Designing a nanobody against an archaeal thioredoxin family protein

A histidine stands on a loop of the target, a thioredoxin family protein from a Thermoplasmatota archaeon, offering both a flat ring to lean against and nitrogens for hydrogen bonding. Every structure and every verdict on binding here comes from computation, not experiment.

Target sequence: MSAEEKPQVSIDFIYSDTCPDCPPARKTVERVTEDMEDVEVNYHKPKDVPDMVTEYGITHVPTIIIDDEVSFVEQVNDKELKDRIEEKL

Starting nanobody: QVQLVESGGGLVQAGGSLRLSCAASGITSSINLNGWYRQAPGKERELVAGIYRLLDFSYYADSVKGRFTISRDNAKNTVYLQMNSLKPEDTAVYYCAAAAGYSTEMKYWGQGTQVTVSS

Predicted structure:
Amino acid sequence: MSAEEKPQVSIDFIYSDTCPDCPPARKTVERVTEDMEDVEVNYHKPKDVPDMVTEYGITHVPTIIIDDEVSFVEQVNDKELKDRIEEKL
Amino acid sequence: QVQLVESGGGLVQAGGSLRLSCAASGITSSINLNGWYRQAPGKERELVAGIYRLLDFSYYADSVKGRFTISRDNAKNTVYLQMNSLKPEDTAVYYCAAAAGYSTEMKYWGQGTQVTVSS
Repeated sequence: MSAEEKPQVSIDFIYSDTCPDCPPARKTVERVTEDMEDVEVNYHKPKDVPDMVTEYGITHVPTIIIDDEVSFVEQVNDKELKDRIEEKL
Repeated sequence: QVQLVESGGGLVQAGGSLRLSCAASGITSSINLNGWYRQAPGKERELVAGIYRLLDFSYYADSVKGRFTISRDNAKNTVYLQMNSLKPEDTAVYYCAAAAGYSTEMKYWGQGTQVTVSS
């Protein structure tokens, strides 16, 4: 019987510089994950991750991907984000 | 509820240029992904280029990268394909296509415009 390490939750945040919904969504992600040591957040522009745009069918920003699943598009609040992350922990 | 009409096709010599236009009409505010596809006789339809309205991002098939440019004029609801350094293998019927909302599946298609590149 082997010990199981808890998996790290990975968040990919897709954004653009002209996106008006992106700054508030980013602040929500930063605020919610600030205390979560088991959560990694990566920020990407579409041009830097073309394969991700295609794989996840991304058409809108921001798009928040949690452990390979598109979880939020355009809007997110603290409670919804926290709950979804905790489902994956 | 969206109609797409291509124009700008024709006969051109190898090394030449053409600009295709795709004019959209109807309920166009929900169109967030546009594409150009082509189909040569006896071949499968293939992607040429795409452009995402909300992502500031365009993509191209390897065979046209560096020669073709997709662009968009939101005020005119028109998508363009600038085709430079044309080769005989670019000969095909060119179709514009669009996807609505959050979908990346092309739902609306034009009737096509013929591009013929002679050697």

Numbering runs sequentially along each chain and follows no antibody scheme. The histidine is the target's H60. From the binder, N32 in CDR1 hydrogen-bonds to it, while L54 and L55 in CDR2 and Y102 in CDR3 lie against it. The binder's D56 hydrogen-bonds to the target's T18, and its F57 covers a helical patch formed by the target's P46, K47, P50 and V53. Each round makes one substitution in the incumbent, the best design so far.

Round 1. What does F57→R do in CDR2?

Result: It is predicted to weaken binding greatly. Phenylalanine covers the target's helical patch, whereas the arginine variant cannot be placed reliably. A positive charge probably suits neither the nonpolar prolines and valine nor the like charge of K47. F57 stays.

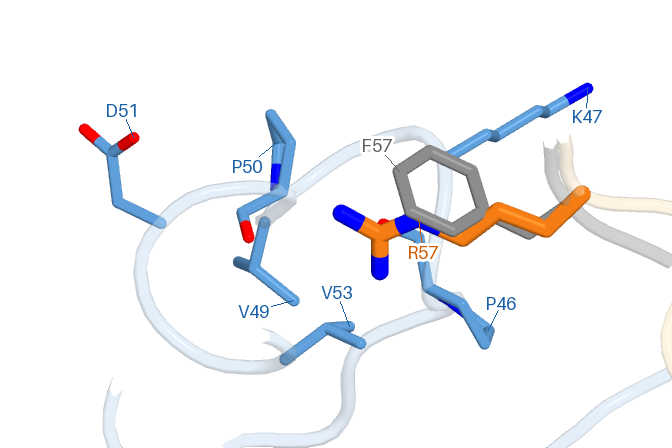
F57→R laid onto the earlier pose, with the old side chain gray, the new one orange and target residues, including P46, K47, P50 and V53, blue. Here and below, any dashes link polar atoms that lie close in one sampled model; the text goes by what most predictions agree on, which may be fewer bonds.

Round 2. How does F57→Y fare at the same position?

Result: The calculation favors it, and it becomes the incumbent. Tyrosine meets the target's P46, K47, P50 and V53 just as phenylalanine does. Its hydroxyl may suit a partly exposed position, but the contacts do not explain the gain.

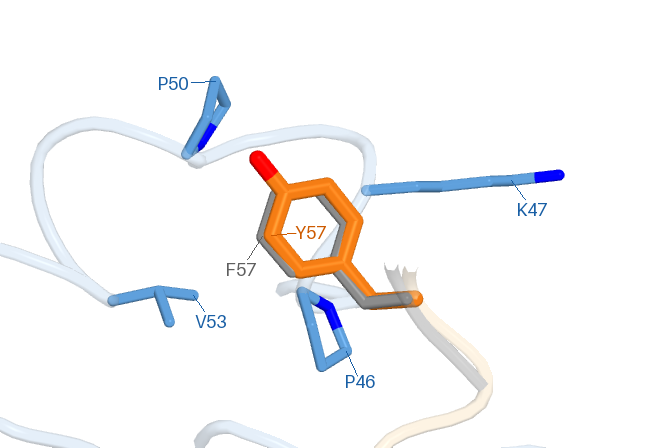
F57→Y beside the target's P46, K47, P50 and V53.

Round 3. What follows from Y57→I, which trades the ring for a branched chain?

Result: It underperforms in silico, so Y57 remains. Isoleucine reaches the target's P46, K47 and V53 but misses P50. Elsewhere, the binder's N32 trades its hydrogen bond to H60 for contact with the target's T59, which the binder's Y52 no longer meets. Branching next to the backbone may fit this patch poorly.

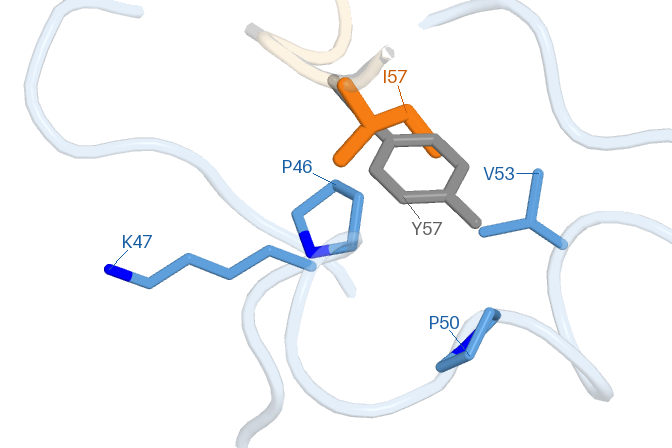
Y57→I with the target's P46, K47, P50 and V53.

Round 4. What happens with L54→T in CDR2?

Result: It scores below the incumbent and is dropped. Leucine rests against the target's H60, while threonine instead hydrogen-bonds to the backbone of neighboring T59. The binder's N32 also loses its bond to H60 and settles against T59. The new hydrogen bond apparently does not repay the lost cover over the histidine.

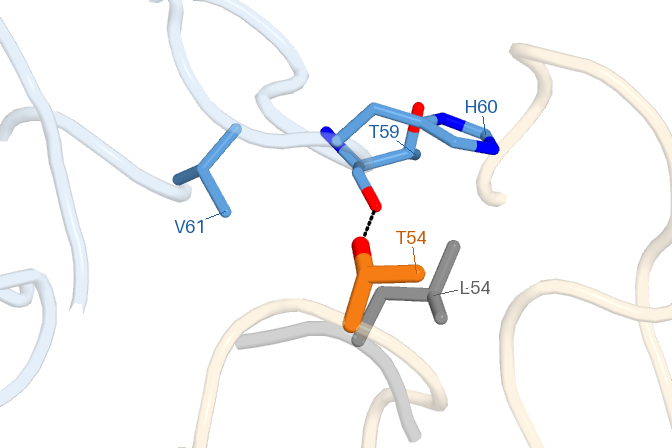
L54→T near the target's T59, H60 and V61.

Round 5. How does CDR3 respond to S103→R?

Result: Predicted binding is about the same, and S103 stays. Serine and arginine both merely graze the target's T59, although the binder's Y102 loses contact with the target's V73. A position that takes so large a change quietly probably faces solvent.

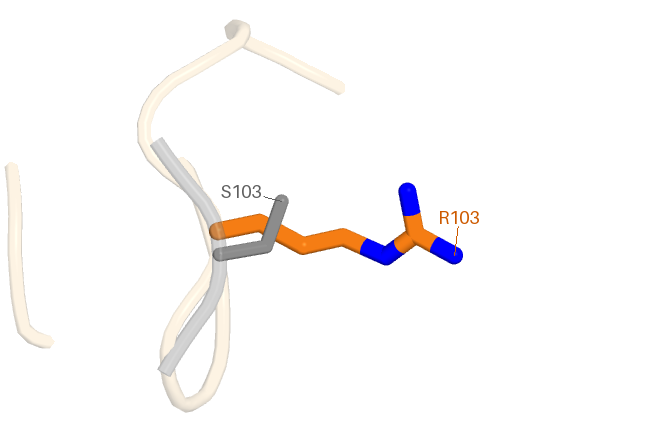
S103→R, with no target residue close enough to be drawn.

Round 6. What is the effect of Y52→G in CDR2?

Result: The calculation strongly disfavors it, and Y52 is kept. Tyrosine lies against the target's V53 and T59, and with glycine no dependable model of the complex emerges. Removing the ring likely leaves a gap between helix and loop, and glycine may also loosen CDR2.

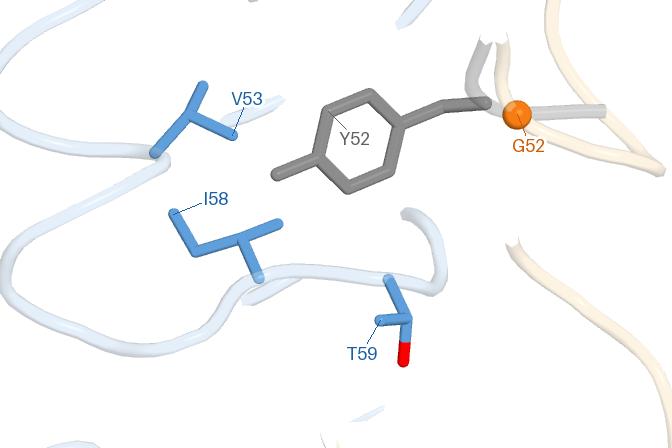
Y52→G laid onto the earlier pose, with the target's V53, I58 and T59.

Round 7. Where does Y57→M leave the design?

Result: It scores about level with the incumbent, which keeps Y57. Methionine holds the target's P46, P50 and V53 while letting go of K47. A flexible nonpolar chain seems able to stand in for the ring.

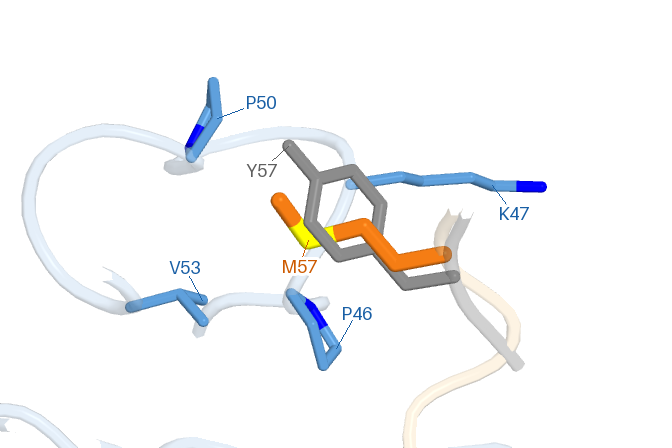
Y57→M beside the target's P46, K47, P50 and V53.

Round 8. What does L54→S bring?

Result: It is computed to be unfavorable, so L54 remains. Serine still touches the target's H60, but the binder's N32 moves its hydrogen bond from H60 to the backbone of T59. The binder's Y52 also parts from the target's V53, and its T104 from the target's G57. As with threonine, a small polar side chain seems to give the histidine too little surface.

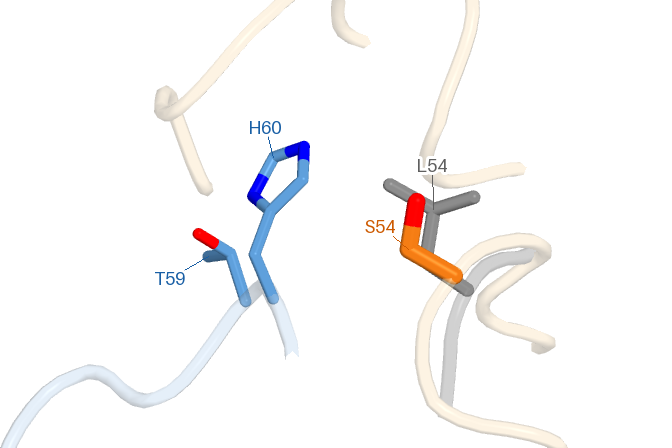
L54→S with the target's T59 and H60.

Round 9. How does T104→P play out in CDR3?

Result: It is predicted to strengthen binding and joins Y57 in the incumbent. Threonine meets only the target's G57, while proline reaches T59 too. The binder's Y102 gains a backbone hydrogen bond to T59 and close contact with the target's E74. Proline restricts the backbone, which may hold CDR3 in a shape that matches the target loop.

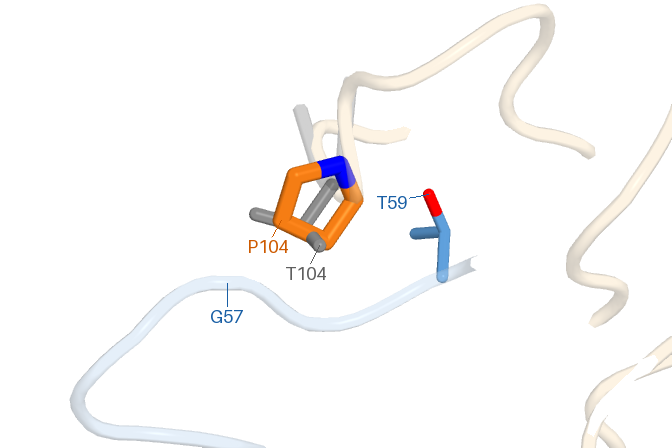
T104→P beside the target's G57 and T59.

Round 10. What comes of L55→I, an exchange of isomers in CDR2?

Result: It scores far below the incumbent and is discarded. Both side chains contact the target's P46, I58, T59, H60 and V61, and the binder's Y57 even gains contact with the target's V53. The losses appear in CDR3, where Y102 gives up its backbone bond to T59 and its close contact with E74, and P104 leaves T59. Isoleucine's earlier branch may shift how the whole nanobody sits, though the local contacts do not explain so large a drop.

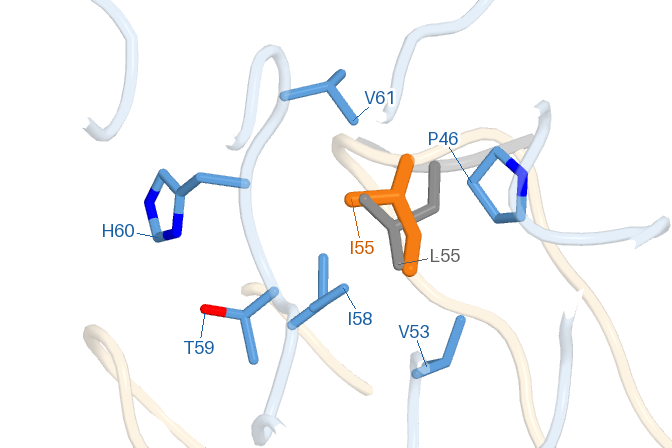
L55→I among the target's P46, V53, I58, T59, H60 and V61.

Round 11. What does a negative charge do in S103→E?

Result: The calculation is essentially indifferent, and S103 stays. Glutamate, like serine, only brushes the target's T59. The binder's N32 picks up contact with T59, to no evident benefit.

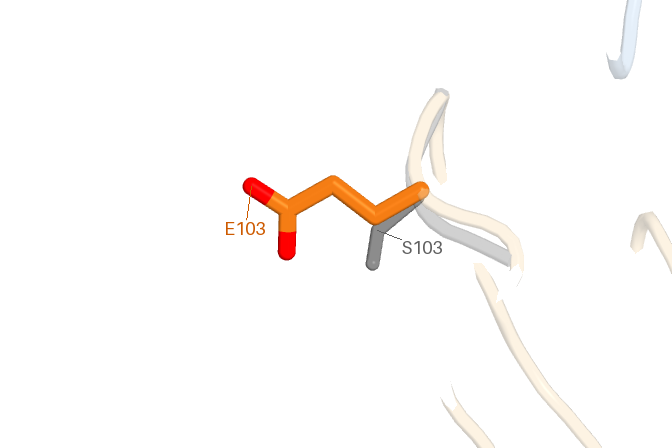
S103→E, with no target residue near enough to appear.

Round 12. How does L54→F compare with the incumbent?

Result: It outperforms the incumbent in silico and is carried forward with Y57 and P104. Phenylalanine takes over leucine's contact with the target's H60. Around the target's T59, the binder's N32 gains a contact, while Y52 loses its contact and Y102 its backbone hydrogen bond. A broad aromatic face plausibly suits the histidine ring, which also fits the poorer showing of threonine and serine.

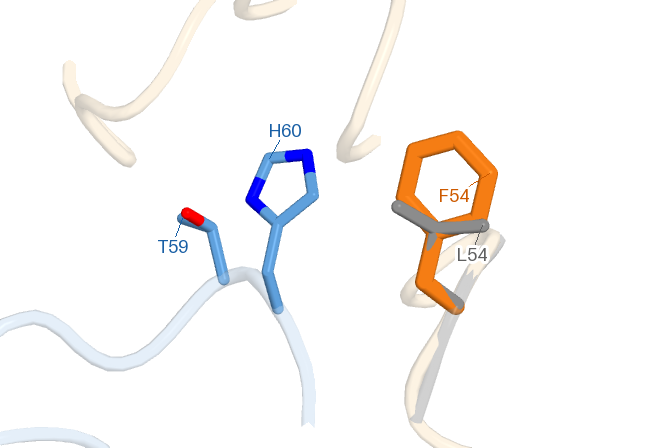
L54→F with the target's T59 and H60.

Round 13. What happens when CDR3 takes G101→R?

Result: It is computed to be highly unfavorable, and G101 is retained. Glycine only skims the target's T59 and H60, yet the arginine variant has no trustworthy placement. There may be no room for a large side chain, or the loop may need a backbone shape that glycine allows.

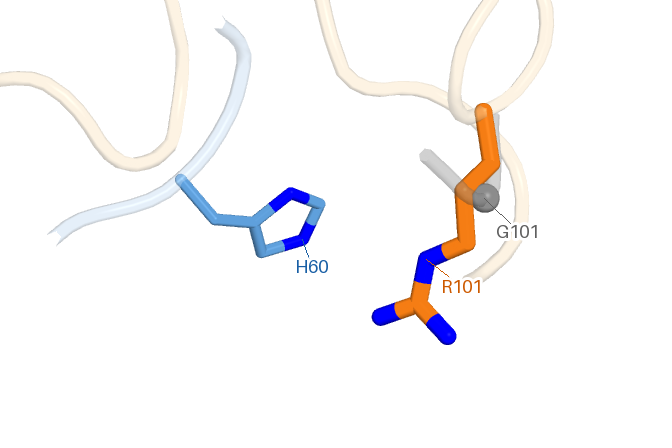
G101→R near the target's H60.

Round 14. What difference does S103→H make?

Result: The variant scores about even with the incumbent and is not adopted. Histidine remains at the fringe of the target's T59, as serine does. The binder's Y102 recovers its backbone hydrogen bond to T59, which suggests that this bond alone decides little.

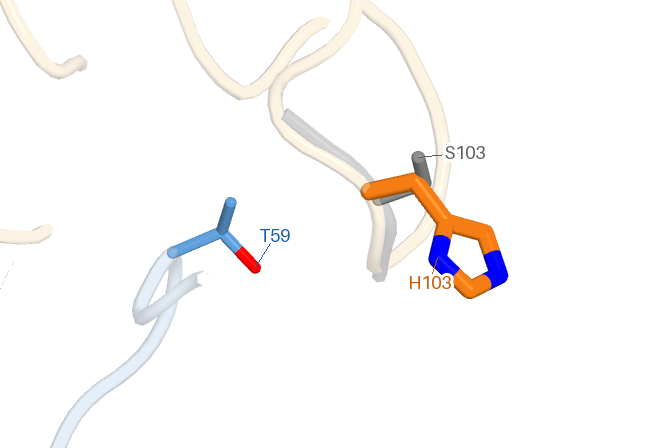
S103→H near the target's T59.

Round 15. And how does S103→N fare?

Result: Predicted binding hardly moves, so serine stays. Asparagine has the same glancing contact with the target's T59, and the other contacts hold. This again suggests a side chain pointing away from the interface.

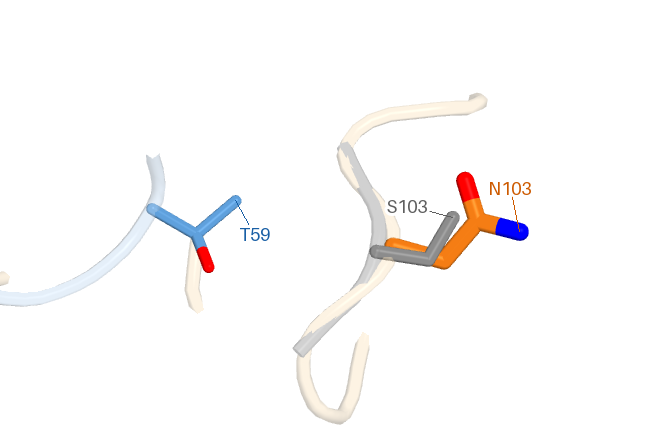
S103→N with the target's T59.

Round 16. What does P104→L do to the design?

Result: It is predicted to weaken binding, and proline is kept. Leucine still meets the target's G57 and T59, but the binder's L55, Y57 and Y102 lose close contact with the target's V61, P46 and E74, respectively. Since proline outperforms both threonine and leucine, its constraint on the backbone probably matters more than nonpolar bulk.

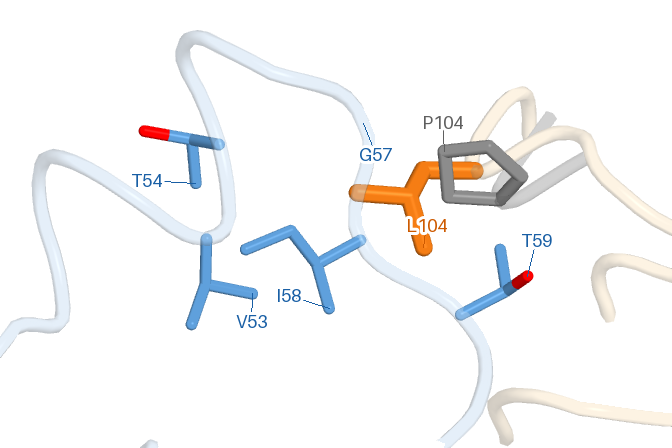
P104→L among the target's V53, T54, G57, I58 and T59.

Round 17. How does the calculation treat Y57→L?

Result: It finds little to choose between them, and Y57 remains. In this incumbent tyrosine covers the target's P46, K47 and P50, whereas leucine meets K47 and V53. The binder's L55 also loses the target's V61. Leucine and methionine both keep pace with tyrosine, so isoleucine's trouble is more likely its shape than its lack of a ring.

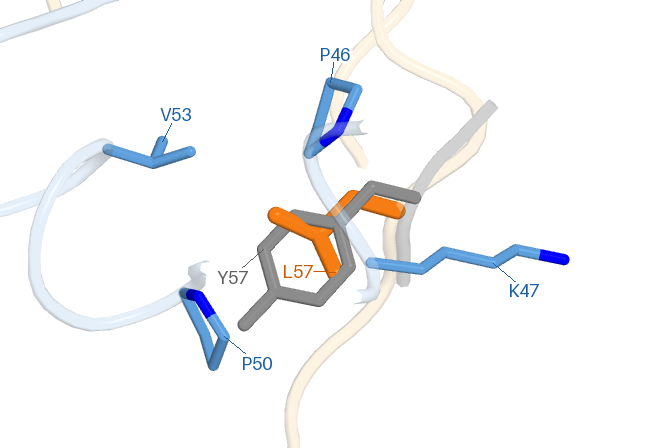
Y57→L beside the target's P46, K47, P50 and V53.

Round 18. What follows from Y102→N in CDR3?

Result: It performs about equally in silico, and the incumbent keeps Y102. Tyrosine lies against the target's H60, V73 and E74 and hydrogen-bonds to E74. Asparagine instead meets the target's G57 and bonds to its backbone, while the binder's P104 leaves G57 and T59 and its L55 leaves V61. CDR3 appears to have another arrangement that serves about as well.

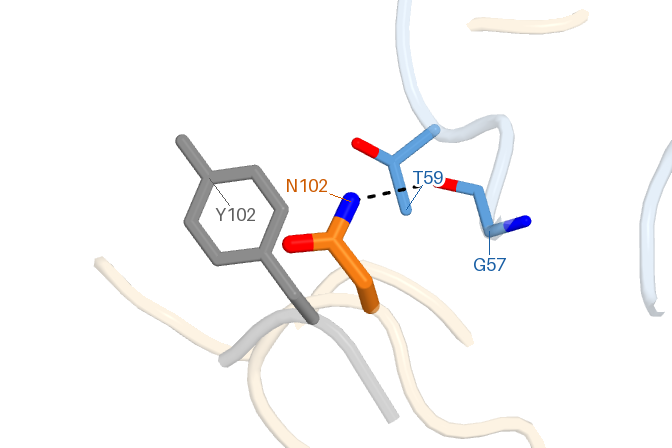
Y102→N, with the old binder laid onto the new pose beside the target's G57 and T59.

The best design overall carries F57→Y, T104→P and L54→F. It scores far above the starting nanobody, and its interface is predicted with confidence.

Final nanobody: QVQLVESGGGLVQAGGSLRLSCAASGITSSINLNGWYRQAPGKERELVAGIYRFLDYSYYADSVKGRFTISRDNAKNTVYLQMNSLKPEDTAVYYCAAAAGYSPEMKYWGQGTQVTVSS

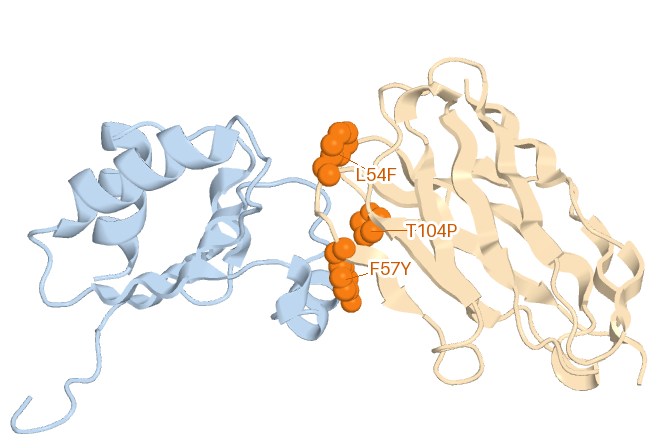
The whole final complex, with the target pale blue, the binder pale orange and the side chains that differ from the start as orange spheres.

What does this target want from a binder? The predictions favor a largely nonpolar CDR2 spread over the target's helical patch and the loop around H60. On the binder, that means phenylalanine at 54 against the histidine, leucine at 55 between the target's P46 and that loop, and tyrosine at 52 against the target's V53. Position 57 suits tyrosine, with methionine and leucine about as good. The hydrogen bond from the binder's D56 to the target's T18 persists, but its worth is untested.

In CDR3 the predictions favor glycine at 101 and proline at 104, probably for the shape they give the loop. Position 103 tolerates every replacement tried, and 102 accepts tyrosine or asparagine through different contacts. The calculations argue against small polar residues at 54, isoleucine at 57 and leucine at 104, and most strongly against arginine at 57 or 101, glycine at 52 and isoleucine at 55.